Engineer: The target is a DUF3558 domain-containing protein from Amycolatopsis: MSALAAATVASLVACSGGGAADNNSSPSSSAPDASSSSADPSLKVPAPLPTQELLSDPCSALTDAQLADIGLAPPGKVSQGPPDLCGWSASTIPENRVNVGAVPQNKGGISDIYDQKAQQAYFQPVTVNGYPGVLAAADDLRSSGTCSLWVGITDQLAFTVVTMITTGQNKPKTCESAQKIGAAVVTHLKGAA

The starting design is a 63-residue minibinder: MKELYKIMRKNAKKFKTAKEFFDFFMKELRKINPKASEEEVKEYKIQYLAQLTQIFFYYKKKK

Folding the sequences together gives this model.
Amino acid sequence: MSALAAATVASLVACSGGGAADNNSSPSSSAPDASSSSADPSLKVPAPLPTQELLSDPCSALTDAQLADIGLAPPGKVSQGPPDLCGWSASTIPENRVNVGAVPQNKGGISDIYDQKAQQAYFQPVTVNGYPGVLAAADDLRSSGTCSLWVGITDQLAFTVVTMITTGQNKPKTCESAQKIGAAVVTHLKGAA
Amino acid sequence: MKELYKIMRKNAKKFKTAKEFFDFFMKELRKINPKASEEEVKEYKIQYLAQLTQIFFYYKKKK
């Protein structure tokens, strides 16, 4: 008979109430995919970049002007996948190379690389032109001049840059070079939007 | 490389680490090309590092 009895009924409804706490949306939305790495907000891209050009032709990742600025020689050569990557050689030291391409097989984008962290020989988060990136590879070849960079460009797509700098003063700077190239790819994709 | 990718996909679950999987790739490549130097085989691993990495992690999880 008290007015508090009505509040007590409301709190019993609250046990099953709050349809918002009704985890129906939670269990059905991402439940079967236990690799739900969307919980890390540092991995969300700030704005999804256009993907179609890069997916259809990895050699479109860098313009001729960007290749010249970086010191890479056109034309690129496709390294057939999956994933397909575009390879370029350095203009003055042809044994120095880079491979670039999107990896649509990683359907979680960069979060798939984070899921693999325990198997990576190195793992260093970086920001690439405002986008989430990571320096990571399962075989540590950095002292030999090889570095792998991953950059998320949508929540479901990342691209990779693999630098292979075996000769010259940039060999110890292979990861720095990978980040420079990754930043240029992001710049190009921003302009394609 | 198509036939080698098929072998790699079929065998991804057999290996605990990606490094062991890359070593297997180099062994299979040498079977196909027994004249290849150790340095040439290592160069192929590096050239296809992204693809081999993708195959290992994708097909290791696949039932």
């Amino acid at each position: 008979m008290s007015a508090l009895a009505a509040a007590t009924v409301a709190s019993l409804v609250a046990c099953s109430g709050g349809g918002a706490a009704d985890n129906n949306s939670s269990p059905s939305s991402s439940a079967p995919d236990a690799s739900s790495s969307s919980a890390d907000p540092s991995l969300k891209v700030p704005a999804p970049l256009p993907t179609q050009e890069l997916l259809s032709d990895p050699c479109s990742a860098l313009t001729d002007a960007q290749l010249a600025d970086i010191g890479l020689a056109p034309p690129g050569k496709v390294s057939q996948g999956p994933p397909d990557l575009c390879g370029w050689s350095a203009s003055t030291i042809p044994e120095n190379r880079v491979n670039v391409g999107a990896v649509p097989q990683n359907k979680g984008g960069i979060s798939d690389i984070y899921d693999q962290k325990a198997q990576q020989a190195y793992f260093q988060p970086v920001t690439v032109n405002g986008y989430p990136g990571v320096l990571a590879a399962a075989d540590d070849l950095r002292s030999s001049g090889t570095c792998s960079l991953w950059v998320g460009i949508t929540d479901q797509l990342a691209f990779t840059v693999v630098t292979m700098i075996t000769t010259g003063q940039n060999k110890p700077k292979t990861c720095e070079s990978a980040q420079k190239i990754g930043a240029a790819v992001v710049t190009h994709l921003k302009g394609a939007a | 490389m198509k036939e080698l990718y098929k072998i790699m996909r079929k065998n991804a679950k057999k290996f605990k680490t990606a490094k062991e999987f890359f070593d297997f790739f180099m062994k299979e490549l040498r079977k196909i090309n027994p004249k290849a130097s150790e340095e040439e085989v290592k160069e192929y691993k590096i050239q296809y590092l992204a693809q081999l990495t993708q195959i290992f992690f994708y097909y290791k999880k696949k039932k």

Where do they meet?

Analyst: On target strands and loops flanked by a helix. Binder helix 3 makes most of the contacts, reaching from the target's Arg97 and Met164 past Pro83 to Gln116 and Gln119. Binder helix 1 meets target Gln80 and Gly81, while helix 2 meets target Asp139. All structures and binding changes here are predictions, not measurements.

Engineer: What do Lys45→Tyr and Ile46→Val do in binder helix 3?

Analyst: They are predicted to improve binding, and this mutant becomes the running best. Tyr45 replaces a salt bridge to target Asp139 with a hydrogen bond and adds packing against target Leu141. Val46, like isoleucine, rests on target Met164. The added nonpolar contact may help, but neither mutation is tested alone.

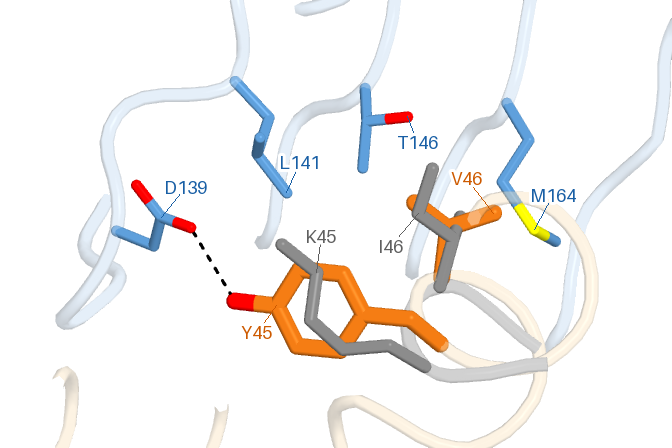
Lys45→Tyr and Ile46→Val, with old side chains gray, new ones orange, and target Asp139, Leu141 and Met164 blue. Here and below, any dashes link polar atoms that lie close in one sampled model; only those that persist from model to model count as bonds in the text.

Engineer: And Ala50→Val, in the same helix?

Analyst: It ranks worse and is dropped. Alanine only grazes target Pro83, Leu85, Thr160 and Val162. Valine presses against the first three, but binder Gln51 loses its hydrogen bond to the target's Ser79 backbone. The branched side chain may wedge the surfaces apart.

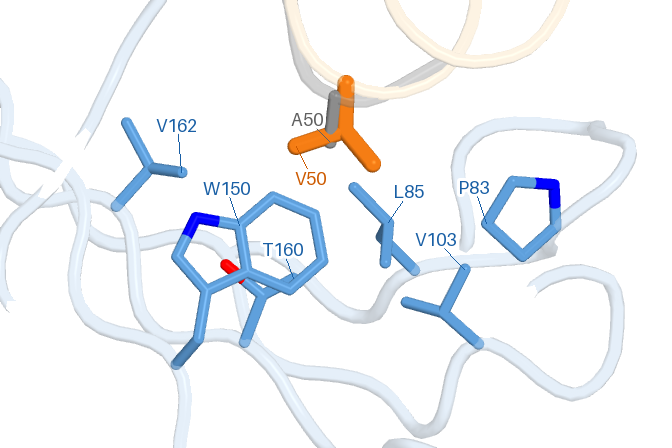
Ala50→Val among target Pro83, Leu85, Thr160 and Val162.

Engineer: What about Ala18→Phe in helix 2?

Analyst: That mutant ranks far lower. The ring lies against target Ala138, but alanine's backbone hydrogen bond to target Gln119 is gone. The pose shifts and binder Tyr5 loses its bond to the target's Gln80 backbone, suggesting that the ring fits only by displacing the binder.

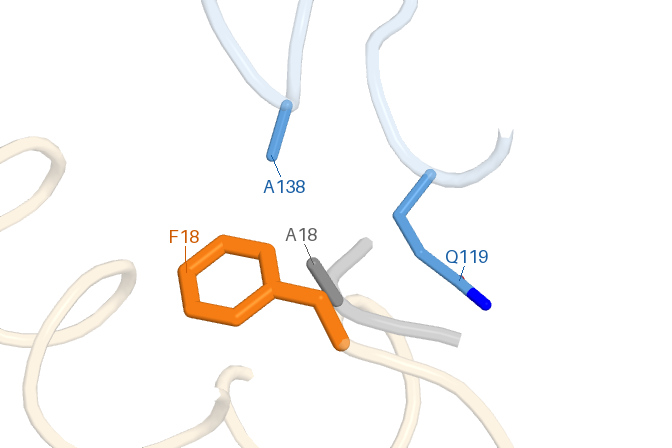
Ala18→Phe beside target Gln119 and Ala138.

Engineer: How about Lys16→Arg in a loop, with Lys60→Glu in helix 3?

Analyst: The pair is expected to hurt greatly. Arg16 lacks lysine's backbone hydrogen bond to target Gln119. Position 60, previously without a stable contact, now brushes target Ser79 and Asn99 because the binder docks differently. The contacts don't reveal which mutation drives that move.

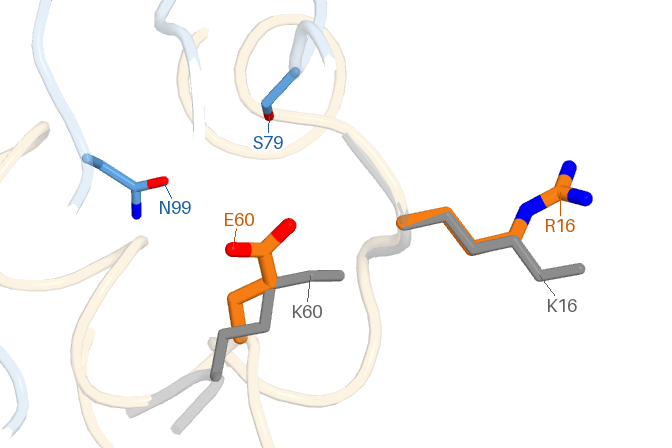
Lys16→Arg and Lys60→Glu with target Ser79 and Asn99, the old binder overlaid on the new pose.

Engineer: What happens with Arg9→Met in helix 1 and Phe56→Tyr in helix 3?

Analyst: This mutant ranks higher, so both mutations carry forward. Met9 settles onto target Pro82, which arginine only skims, and either ring at 56 just reaches target Gln119. Binder Lys19 loses its salt bridge to target Asp139. Nonpolar methionine plausibly suits the proline ring, though Tyr56 may also contribute.

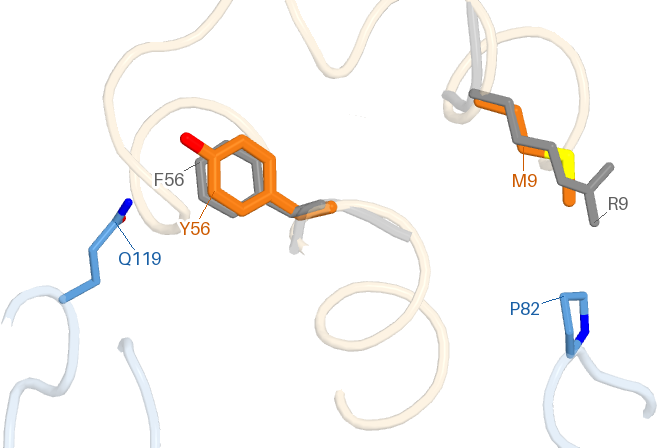
Arg9→Met and Phe56→Tyr with target Pro82 and Gln119.

Engineer: And Val46→Glu with Gln47→Ala, both in helix 3?

Analyst: They are predicted to impair binding severely. Glu46 gives up valine's packing against target Thr146 and Met164, instead hydrogen-bonding to Thr146 and touching Leu141. Ala47 keeps the backbone bond to target Asn99 but cannot make glutamine's hydrogen bond to target Arg97. Either loss could matter.

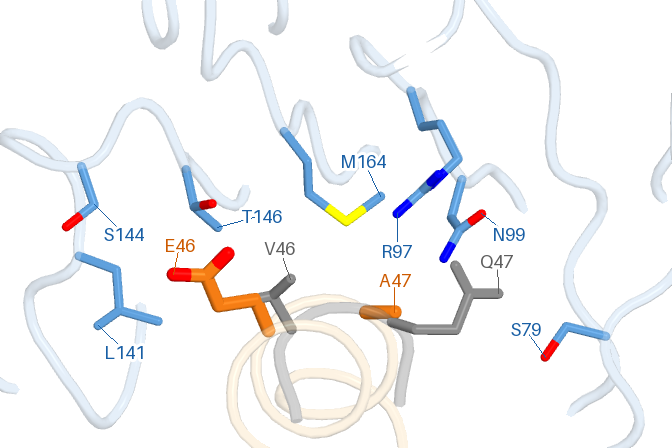
Val46→Glu and Gln47→Ala near target Arg97, Asn99, Thr146 and Met164.

Engineer: What does Phe22→Lys do in helix 2?

Analyst: It ranks far worse. Phenylalanine covers target Ala138 and Asp139, whereas lysine forms a salt bridge with Asp139. Binder Tyr45 also leaves target Leu141. A charge pair, which must shed water to form, apparently cannot replace the ring's packing.

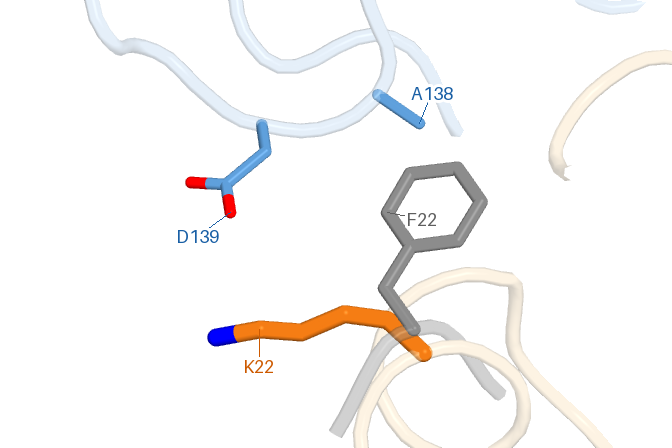
Phe22→Lys beside target Ala138 and Asp139.

Engineer: How do Gln47→Gly and Phe57→Met fare in helix 3?

Analyst: The mutant is expected to be a much weaker binder. Met57 retains the ring's contacts with target Gln116 and Gln119, while Gly47 keeps the backbone bond to target Asn99 but loses Arg97. Glycine also tends to destabilize helices, making it the likelier cause, although its effect isn't isolated.

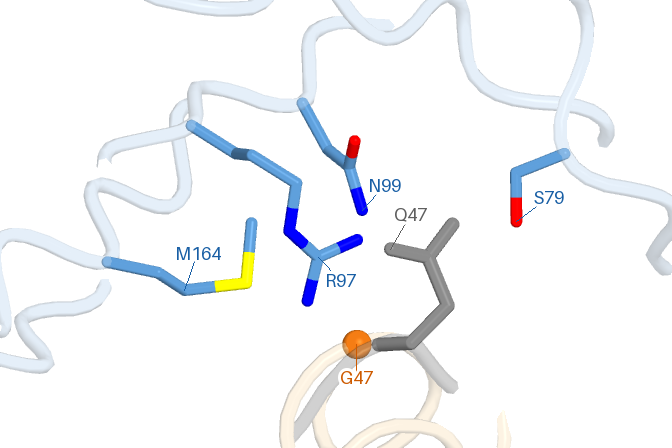
Gln47→Gly near target Ser79, Arg97 and Asn99.

Engineer: What about Gln47→Glu with Ile55→Leu, further along that helix?

Analyst: It ranks lower. Glu47 turns the hydrogen bond with target Arg97 into a salt bridge and bonds to target Asn99, while Leu55, like isoleucine, hardly meets target Pro82. However, binder Tyr5 loses its bond to target Gln80, and Met9 comes off Pro82. Those helix 1 losses may outweigh the charge pair.

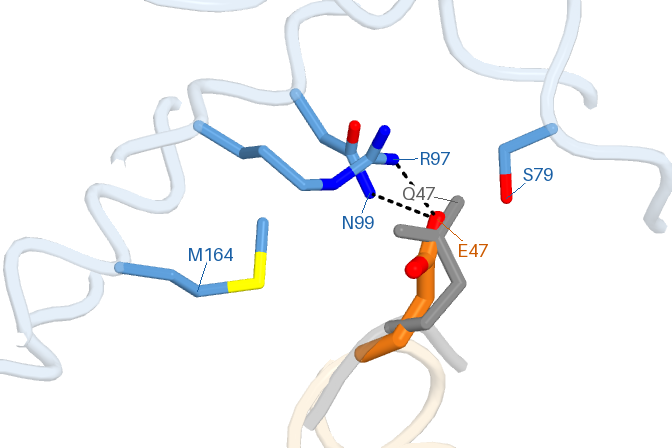
Gln47→Glu near target Arg97, Asn99 and Met164.

Engineer: And Phe22→Tyr together with Ala50→Tyr?

Analyst: They are expected to hurt badly. No reliable pose emerges, so the new contacts are unknown. Phe22 normally sits against target Ala138 and Asp139, and Ala50 faces the patch around target Leu85. Crowding at 50 would agree with the valine mutant, but Tyr22 could share the blame.

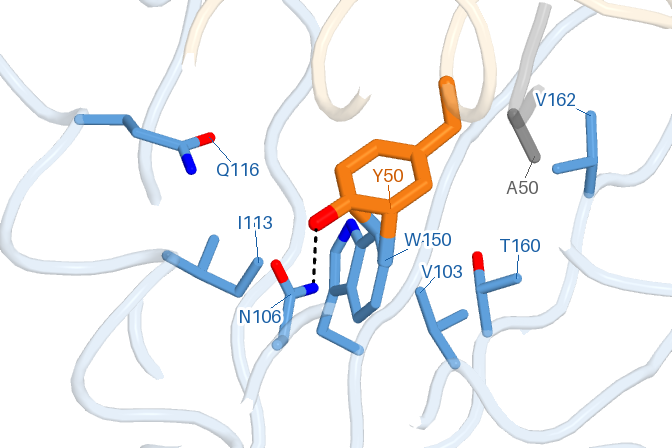
Ala50→Tyr with target Val103, Trp150, Thr160 and Val162.

Engineer: What comes of Ala18→Ser and Lys19→Trp in helix 2?

Analyst: The pair is predicted to impair binding. Trp19 leans on target Asp139 as lysine does, but Ser18 loses the backbone bond to target Gln119. The pose shifts, and binder Phe22 parts from Asp139. Accommodating the large indole may disturb its neighbours, though serine could also be responsible.

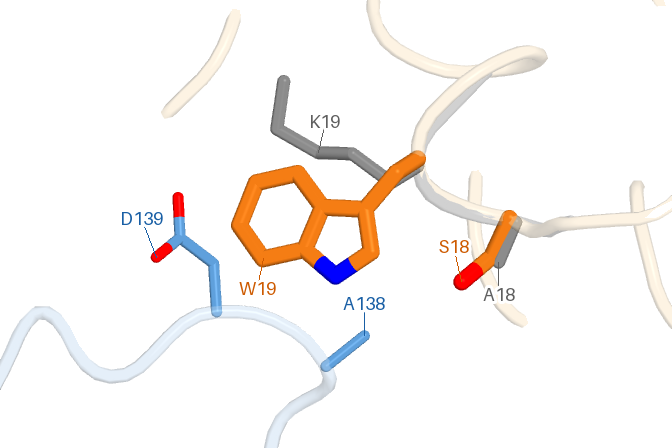
Ala18→Ser and Lys19→Trp with target Ala138 and Asp139, the old binder overlaid on the new pose.

Engineer: How does Phe57→Gln do alone?

Analyst: It ranks worse. Glutamine stays against target Gln116 and adds a hydrogen bond to target Asn106, but loses the packing against Gln119. A broad ring seems better at covering these target glutamines, polar though they are.

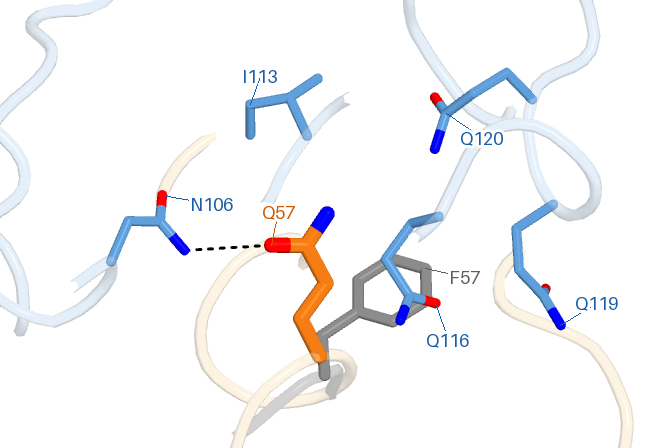
Phe57→Gln among target Asn106, Gln116 and Gln119.

Engineer: And Gln47→Val with Gln51→Glu, a helical turn apart?

Analyst: That mutant ranks far lower. Val47 keeps the backbone bond to target Asn99 but loses Arg97. Gln51 hydrogen-bonds to target Ser79 and the backbones of Ser79 and Pro83, whereas Glu51 retains only packing against target Leu85. Charged glutamate cannot donate hydrogen bonds as an amide does, which may account for part of the drop.

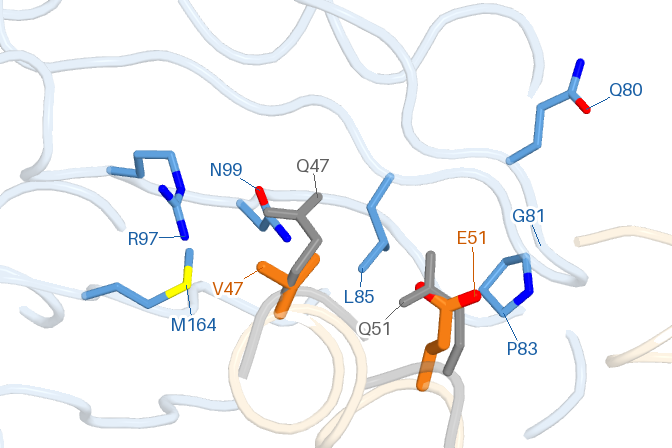
Gln47→Val and Gln51→Glu near target Pro83, Leu85, Arg97 and Asn99.

Engineer: What about Phe57→Asp?

Analyst: A far weaker binder is expected. Its placement is too uncertain to assign contacts. Short, charged aspartate is presumably a poor substitute for the ring spanning target Gln116 and Gln119.

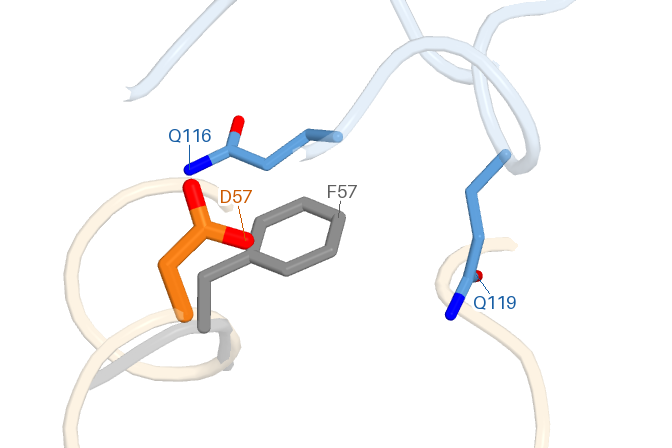
Phe57→Asp with target Gln116 and Gln119, the mutant overlaid on the earlier design's pose.

Engineer: What does Gln54→Thr do in helix 3?

Analyst: It is expected to help, and joins the running best. Threonine keeps glutamine's contacts with target Pro83, Val103 and Gln105. Binder Ile55 now rests against target Pro82, and binder Tyr58 against Gln105. The shorter side chain may let this end of the helix sit closer.

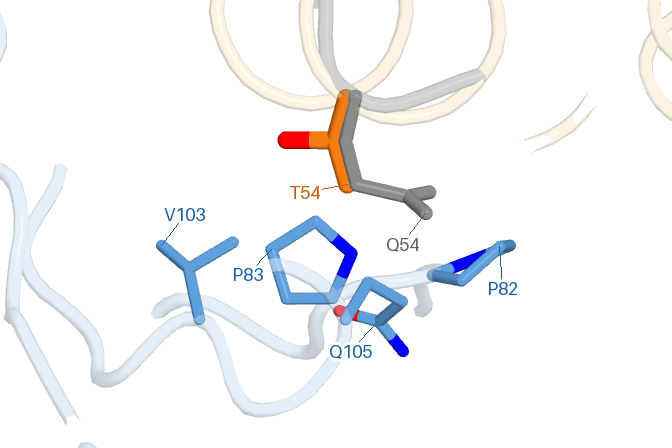
Gln54→Thr among target Pro82, Pro83, Val103 and Gln105.

Engineer: And Ala18→Leu?

Analyst: It ranks lower than the new running best. Leucine preserves the backbone bond to target Gln119 and reaches target Ala138, while binder Tyr45 moves its packing from target Leu141 to Asp139. These small changes don't clearly explain the result.

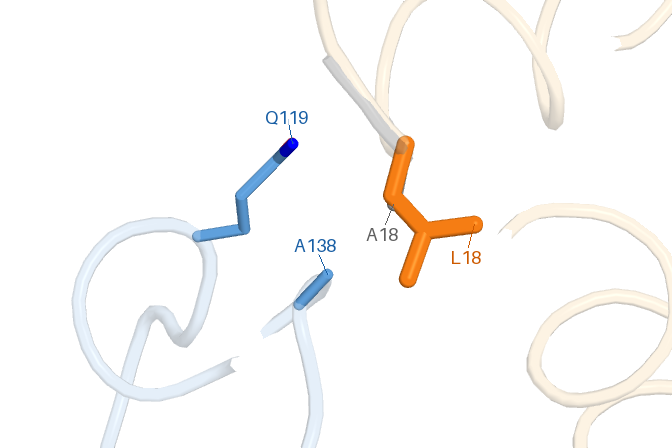
Ala18→Leu beside target Gln119 and Ala138.

Engineer: How about Phe22→Trp in helix 2 with Leu49→Tyr in helix 3?

Analyst: They are predicted to impair binding greatly. Trp22 still covers target Ala138 and Asp139. Leu49 lightly touches target Leu141, Thr146 and Ser148, whereas Tyr49 meets target Ala137 and hydrogen-bonds to the Ala138 backbone. Binder Thr53 loses contact with target Trp150, so the added bulk may lift helix 3.

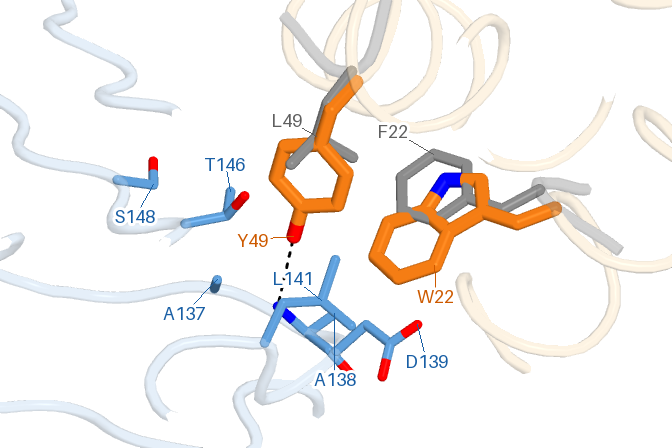
Phe22→Trp and Leu49→Tyr near target Ala137, Ala138, Asp139 and Leu141.

Engineer: Which design is best overall?

Analyst: The one carrying Arg9→Met, Lys45→Tyr, Ile46→Val, Gln54→Thr and Phe56→Tyr. It ranks far better than the start, and its interface is predicted with confidence.

Its sequence is: MKELYKIMMKNAKKFKTAKEFFDFFMKELRKINPKASEEEVKEYYVQYLAQLTTIYFYYKKKK

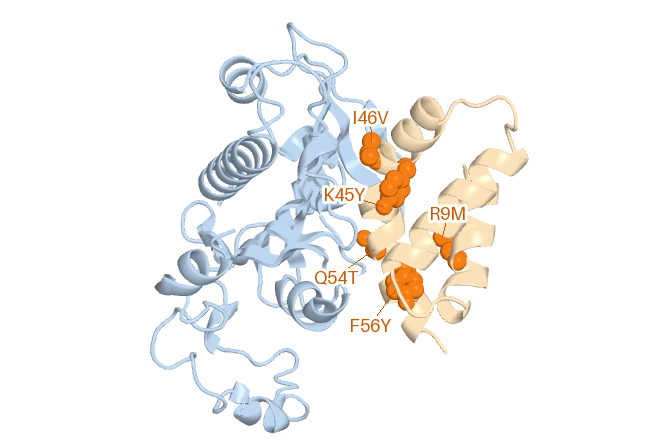
The final complex, with the target pale blue, the binder pale orange and side chains that differ from the start as orange spheres.

Engineer: So what does this target want from a binder?

Analyst: The predictions favor a closely seated helix 3. On the binder, they favor glutamines at 47 and 51, hydrogen-bonding to target Arg97 and the Ser79 to Pro83 stretch, although both are changed only in paired mutants. They also favor small alanine at 50, compact threonine at 54, and phenylalanine at 57 across target Gln116 and Gln119.

Binder helix 2 does best with Ala18 beside target Gln119 and Phe22 over target Ala138 and Asp139. Paired mutations support binder Tyr45 at target Asp139 and Leu141, Val46 on target Met164, and Met9 on target Pro82.

The predictions argue against extra bulk at binder positions 18 and 50, charges in place of Phe22 or Phe57, and enlarging 22 and 49 together. A new salt bridge or hydrogen bond often comes with losses elsewhere, so they favor mutations that add packing while keeping the binder seated.